A phenylalanine juts from a loop of the target, a bacterial CopZ zinc binding domain-containing protein, offering its ring to a binding partner. Beside it lies a patch of strands bearing a tyrosine, a glutamine and a leucine. The starting design, a 92-residue helical minibinder, covered this site mainly with its first two helices.

Target sequence: MKTFKNCTCCKSPWLTREDFLNDTSVELIGYQVNFSYLELGYFLFNHLDCESTIAIPADRFRDFYEGPVFSQRLTGTEFCQGLCKDFNQLDPCDRKCECAYVREIMQVIRTWPKSMQRLAQAAQG

Starting binder sequence: NYIEKIIFALIIFASQNPKFKKLLKELQNLQYALYRDELTPEEIEEEILKILSNFKGFSDEQLIEIAQQIQERFGDDEEDFFAFQFLAEFRR

Computed backbone of the complex, before any changes:
């Protein structure tokens, strides 16, 4: 059976993408852009249990976004805030840039239900 | 071209290993310089060789991981073959 991801450091498996995203030891920390092939960038996650970083192709999460995808690349121009140059930057991009949809996917990942699950657990006691 | 593929594969490899934090930053700067056309292809290749000389002695497993990244993400075209040959020169 093929897993969604195995940690390259400690070899822990995640059978599905949901298992990975639900795991409280997994934290989105960034996005590594590929400026030559924008669709081939990677999301970066810390695996807190083993203090390693896990890279997953961003296109593995493409279905998290169904809105418009723009054809203009503004990176490096005066109309760009430079968010994609800093791989630690997690904020959404408000420009009509072809990179912007990736940052909307990041918002889905940043707010994944495990924060809600933690709040529900804390309320129980 | 194969240089872009090598740079990106090295970036992903370095991003997953905290030992390579300095290498990661140098490669990220080089990727952006390539995107901005700030360096010629020859200058970029020289910068890669300079960077890799600091890390010469990659294990066979590390070189295979980097080559697999190129093959998995970019397919099996002629540029991938040249990228693989280039990386093989840094074998221990």
């Amino acid at each position: 059976m093929k897993t969604f991801k195995n940690c390259t450091c400690c070899k822990s498996p995640w059978l599905t993408r949901e298992d990975f995203l639900n795991d409280t030891s997994v934290e989105l920390i960034g996005y590594q852009v590929n400026f030559s092939y924008l669709e081939l960038g990677y999301f970066l996650f810390n695996h807190l249990d083993c203090e390693s970083t896990i890279a997953i192709p961003a296109d593995r999460f493409r279905d998290f976004y169904e809105g418009p995808v723009f054809s203009q690349r503004l990176t490096g121009t005066e109309f760009c805030q430079g968010l994609c140059k800093d791989f630690n930057q997690l904020d959404p991009c408000d420009r009509k840039c072809e990179c912007a949809y990736v940052r909307e996917i990041m918002q889905v990942i940043r707010t994944w239900p495990k924060s809600m699950q933690r709040l529900a657990q804390a309320a129980q006691g | 071209n194969y240089i872009e593929k090598i740079i990106f594969a090295l970036i992903i490899f370095a991003s997953q290993n905290p030992k390579f934090k300095k290498l990661l930053k140098e490669l990220q700067n080089l990727q952006y310089a390539l995107y901005r056309d700030e360096l010629t292809p020859e200058e970029i290749e020289e910068e890669i060789l300079k960077i890799l000389s600091n890390f010469k002695g990659f294990s066979d497993e590390q070189l295979i991981e980097i080559a697999q990244q190129i093959q998995e993400r970019f397919g099996d075209d002629e540029e991938d073959f040249f990228a693989f040959q280039f990386l093989a020169e840094f074998r221990r």

Every structure and outcome here is a computational prediction, and none comes from an assay. The loop phenylalanine, the target's Phe35, lay against the binder's second helix, while the first helix crossed the target's Gln32, Tyr42 and Leu44. Each candidate was built from and compared with the working design, meaning the best so far.

The first candidate was N1P+F74M. The binder's Asn1 only grazed the target's Tyr37, and its Phe74, on a loop, brushed the target's Asn34 and Leu40. Predicted affinity was lower, so the starting design stayed. Neither new residue held a steady contact, but losing such faint touches does little to explain the drop.

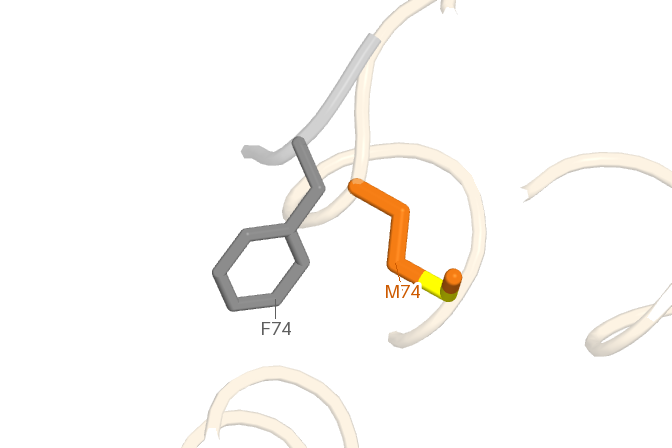
F74M, with the old binder laid onto the new pose, the old side chain in gray and the new in orange; target residues, blue in these close-ups, are too distant to be drawn here. Dashes in these pictures mark polar contacts in a single prediction; the text goes by what most predictions agree on, which may be fewer bonds.

Q31D changed a second-helix glutamine that packed against the target's Phe35 and hydrogen-bonded to the backbone of Val33 and Phe35. Predicted binding was essentially unchanged, and the edit was not kept. Aspartate still lay against the ring but made neither hydrogen bond, and the binder's Phe8 lost touch with Val33. Those bonds may have added little, as often happens when water can supply the same partners.

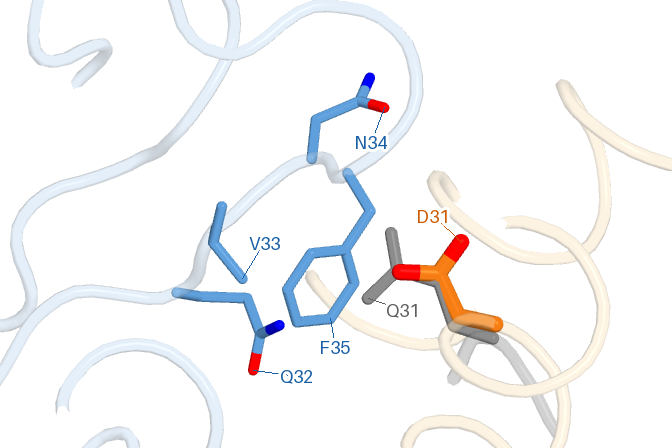
Q31D beside the target's Gln32, Val33, Asn34 and Phe35.

Next door, Y32A replaced a binder tyrosine that rested on the target's Phe35 and Lys85. The candidate ranked far lower and was dropped. It could not be placed on the target with confidence. A methyl group cannot cover what a tyrosine ring does, so the edit probably removed a main support of the interface.

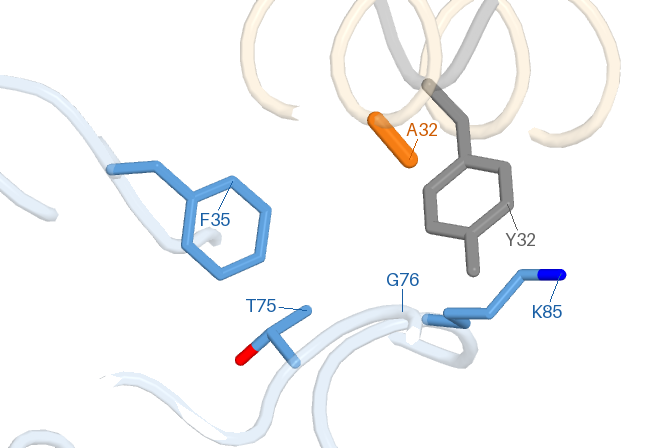
Y32A with the target's Phe35, Thr75, Gly76 and Lys85.

Y35W+F74L combined an edit at the binder's lightly touching Phe74 with one at its Tyr35, which packed against the target's Phe35, Arg73 and Thr75 and hydrogen-bonded to the Thr75 backbone. Predicted binding was reduced, and neither edit stayed. Tryptophan lay against Phe35, Thr75 and Gly76, bonding to the backbone of Phe35 instead, while Leu74 found no steady partner. The binder's Gln16 and Gln31 each lost a backbone hydrogen bond as well. The larger ring may have nudged the binder out of position, though the two edits cannot be separated.

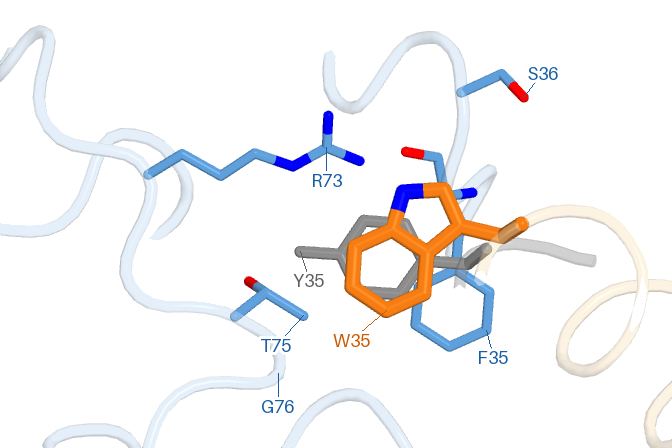
Y35W among the target's Phe35, Ser36, Arg73, Thr75 and Gly76.

On the first helix, I12L swapped an isoleucine lying against the target's Gln32 and Tyr42 for its isomer. Predicted affinity was much lower, and the working design stood. No reliable pose emerged, leaving no contacts to inspect. Leucine is just as hydrophobic but branches one carbon farther out, which suggests that this spot is sensitive to shape.

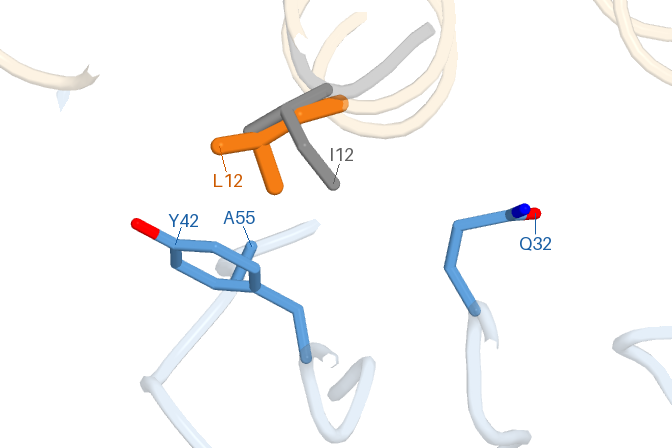
I12L near the target's Gln32, Tyr42 and Ala55.

E4G+I12D altered the same isoleucine along with the binder's Glu4, which hydrogen-bonded to the target's Ser36. This pair ranked far lower and was discarded. Again the binder had no trustworthy placement. Aspartate would put a charge where a nonpolar group had packed, and glycine would give up the hydrogen bond and could loosen the helix. Either might have been enough.

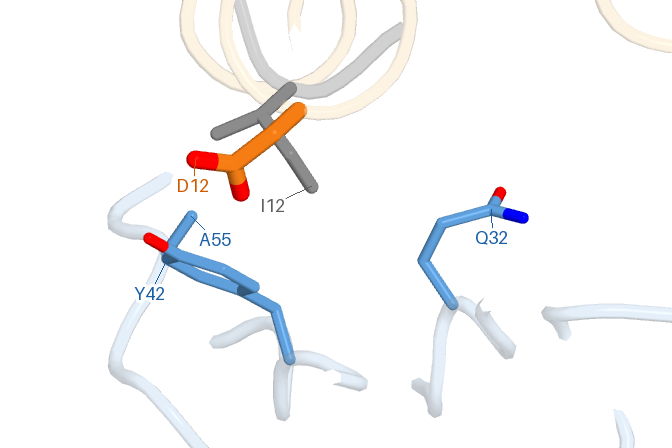
I12D laid onto the earlier design's pose, with the target's Gln32, Tyr42 and Ala55.

Q16E changed a first-helix glutamine that touched the target's Ala55 and hydrogen-bonded to its backbone. Predicted affinity was higher, and this became the working design. Glutamate kept both interactions, formed a salt bridge with the target's Lys5 and packed against Thr8 and Ile54. Elsewhere, the binder's Lys21 gained a hydrogen bond to Thr53, and its Phe8 traded Val33 for Gly41. The likely benefit was a negative charge brought near a lysine with almost no change in side-chain shape.

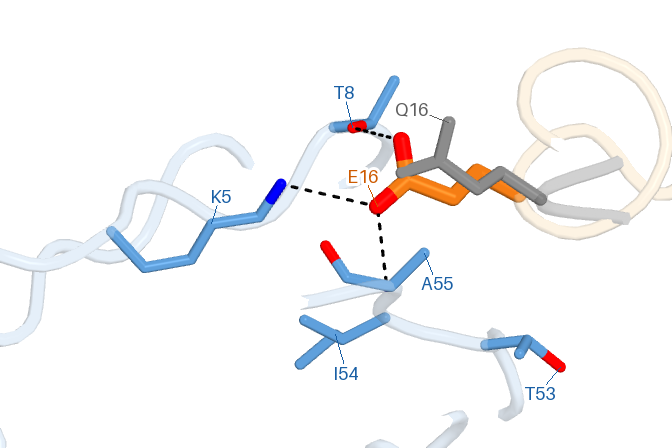
Q16E with the target's Lys5, Thr8, Thr53, Ile54 and Ala55.

Then came R73Q+F74D. In the working design, the binder's Arg73, on the fourth helix, leaned on the target's Tyr42, and Phe74 had no steady partner. Predicted binding was improved, so both edits were carried forward. Gln73 only skimmed the target's Asn34 and Leu40, while Asp74 rested against Tyr37. Meanwhile the binder's Gln69 and Glu72 hydrogen-bonded to Tyr42, with Gln69 also packing on it. Removing the long arginine may have let these neighbors approach, although neither edit was tested alone.

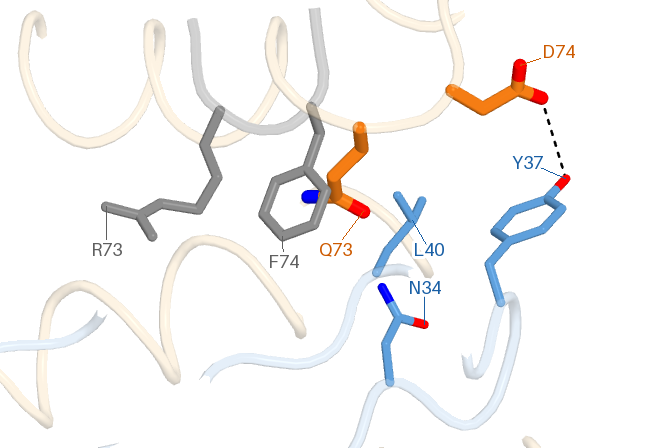
R73Q+F74D, with the old binder laid onto the new pose, near the target's Asn34, Tyr37 and Leu40.

F8Q replaced the first-helix ring that lay across the target's Val33, Asn34, Gly41 and Tyr42. Predicted affinity was far lower, and the phenylalanine stayed. Glutamine hydrogen-bonded to the Val33 backbone and touched Asn34, but no longer packed on Gly41 or Tyr42. The backbone of the binder's Glu16 also gained a bond to Thr8. These polar additions apparently could not make up for a broad nonpolar face.

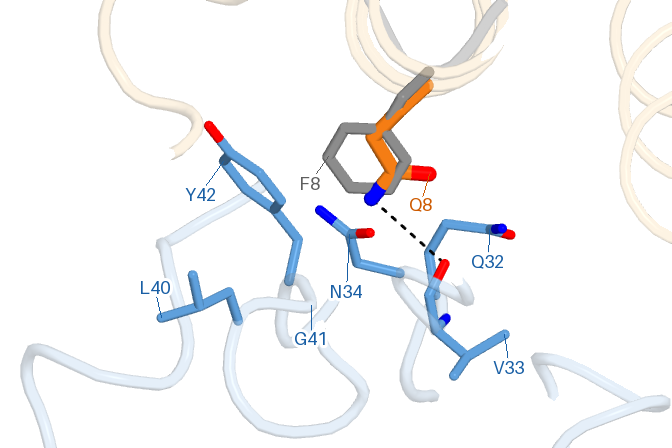
F8Q with the target's Gln32, Val33, Asn34, Leu40, Gly41 and Tyr42.

L39K+D74Y edited two binder loop residues: Leu39, which had no steady target contact, and Asp74, which touched the target's Tyr37. The candidate ranked lower and was set aside. Lys39 stayed clear of the target and Tyr74 hydrogen-bonded to Asn34, but the binder's Gln69 and Glu72 both let go of Tyr42. A bulky residue at 74 may have displaced the fourth helix, though an indirect effect of the lysine is also possible.

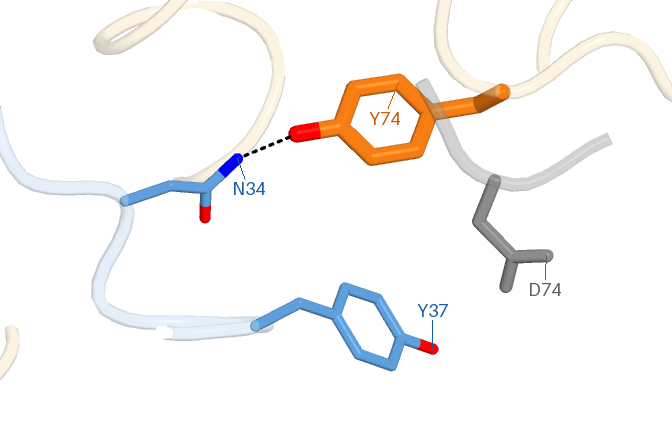
D74Y beside the target's Asn34 and Tyr37.

E16D+E72Y changed two binder glutamates. Glu16 paired with the target's Lys5 and touched Thr8, Ile54 and Ala55, while Glu72 hydrogen-bonded to Tyr42. Predicted binding was sharply reduced, and both glutamates remained. Asp16 kept the salt bridge and the bond to the Ala55 backbone but lost Ile54. Tyr72 packed on Tyr42 and Pro57 without the old hydrogen bond, and the binder's Tyr35 slipped off the target's Arg73. With so much retained, the contacts do not explain the size of the loss, nor which edit caused it.

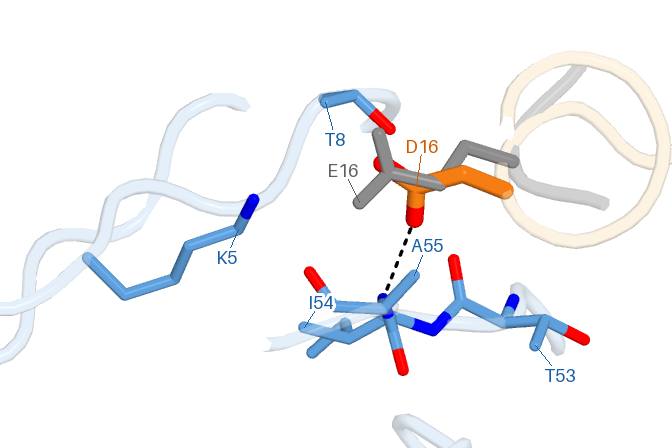
E16D with the target's Lys5, Thr8, Thr53, Ile54 and Ala55.

L24R changed a second-helix leucine that sat against the target's Phe87. It ranked much lower and was not adopted. Arginine still touched that ring, but other contacts vanished: the binder's Lys21 with Thr53, its Arg36 with the Gly76 backbone, and its Asp74 with Tyr37. A long, charged side chain in this nonpolar spot may have unsettled the binder more widely.

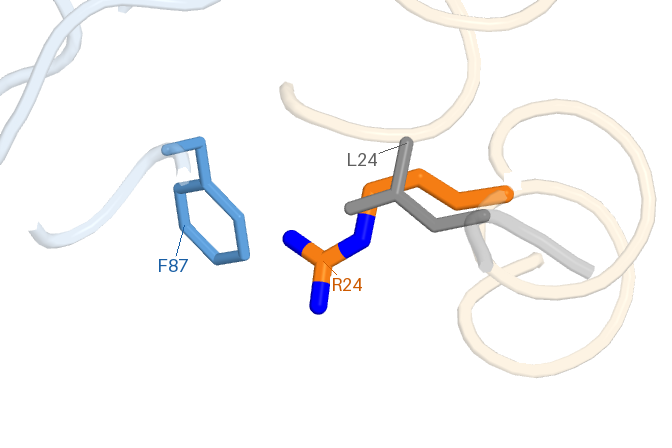
L24R next to the target's Phe87.

In I11H+Q69L, the binder's Ile11 had packed against the target's Gln32, and its Gln69 had both touched and hydrogen-bonded to Tyr42. Predicted affinity was far lower, leaving the working design in place. The model found no convincing pose. Histidine may fit poorly in the isoleucine's place, and leucine cannot make the glutamine's hydrogen bond, but their separate effects are unknown.

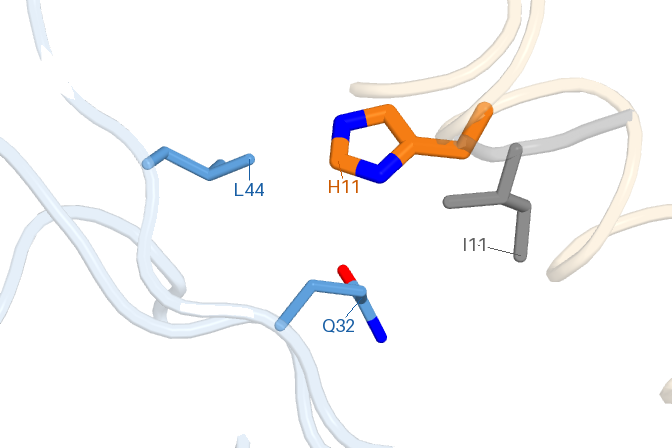
I11H near the target's Gln32 and Leu44.

E16L put a nonpolar residue in place of the binder glutamate that paired with the target's Lys5 and bonded to the Ala55 backbone. Predicted binding was greatly reduced, so glutamate was kept. Leucine packed on Thr53 and Ala55 but made neither polar interaction, and the binder's Lys21 and Arg36 lost their hydrogen bonds too. This corner of the target seems to need a polar partner more than extra hydrophobic surface.

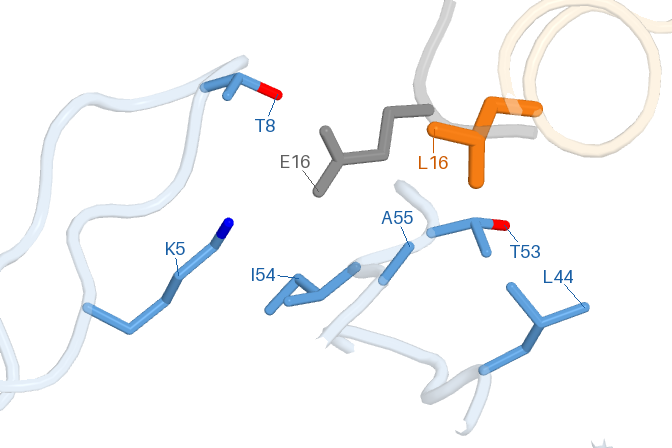
E16L with the target's Lys5, Thr8, Leu44, Thr53, Ile54 and Ala55.

S15F changed a first-helix serine that by then only brushed the target's Leu44 and Thr53. The candidate ranked higher and became the working design. Phenylalanine packed against Gln32, Leu44, Thr53 and Phe87, probably filling a largely nonpolar space that serine had left open. The binder's Asp74 lost its contact with Tyr37, which suggests that this touch was dispensable.

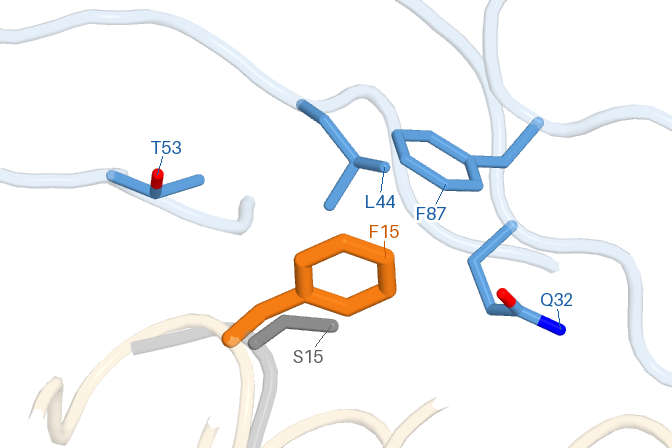
S15F among the target's Gln32, Leu44, Thr53 and Phe87.

F8M revisited the binder ring spanning the target's Val33, Asn34, Gly41 and Tyr42. Predicted affinity was lower, and the edit was not kept. Methionine touched Gln32, Asn34 and Tyr42 but left Val33 and Gly41, while the binder's Ile12 gained a contact with Ala55. The loss was milder than with glutamine, albeit in a different working design. Nonpolar character seems to help here, and a flat ring to help more.

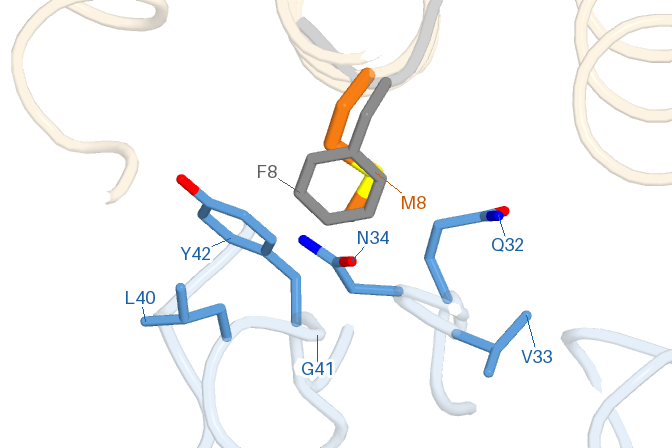
F8M with the target's Gln32, Val33, Asn34, Leu40, Gly41 and Tyr42.

The best design overall carried S15F+Q16E+R73Q+F74D. It ranked far higher than the starting design, and its interface was predicted with confidence.

Final binder sequence: NYIEKIIFALIIFAFENPKFKKLLKELQNLQYALYRDELTPEEIEEEILKILSNFKGFSDEQLIEIAQQIQEQDGDDEEDFFAFQFLAEFRR

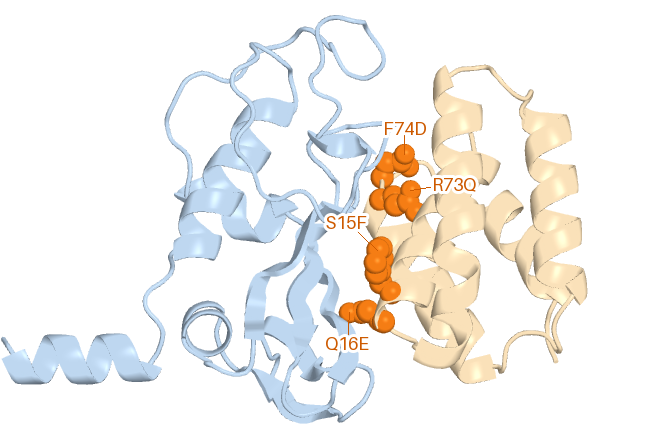
The final complex, with the target in pale blue, the binder in pale orange and the side chains that differ from the start as orange spheres.

For this target, the predictions favor a first helix with closely fitted nonpolar side chains: phenylalanine at binder position 8 over the target's Gly41 and Tyr42, isoleucine at 12 against Gln32 and Tyr42, and phenylalanine at 15 between Leu44 and Phe87. Beside them, position 16 does best as a glutamate that reaches both Lys5 and the Ala55 backbone. On the second helix, they favor tyrosine at 32 against the target's Phe35 and Lys85 and leucine over arginine at 24, while the hydrogen bonds from 31 appear optional. Evidence from paired edits, which is less certain, supports isoleucine at 11, tyrosine at 35, polar residues at 69 and 72 bonding to Tyr42, and glutamine with aspartate at 73 and 74.

The predictions argue against giving up the rings at 8 and 32, putting charge into the nonpolar contacts, or replacing the salt bridge at 16 with hydrophobic packing. They also caution against assuming that a similar residue will do, since even leucine for isoleucine at 12 cost the binder its modelled pose.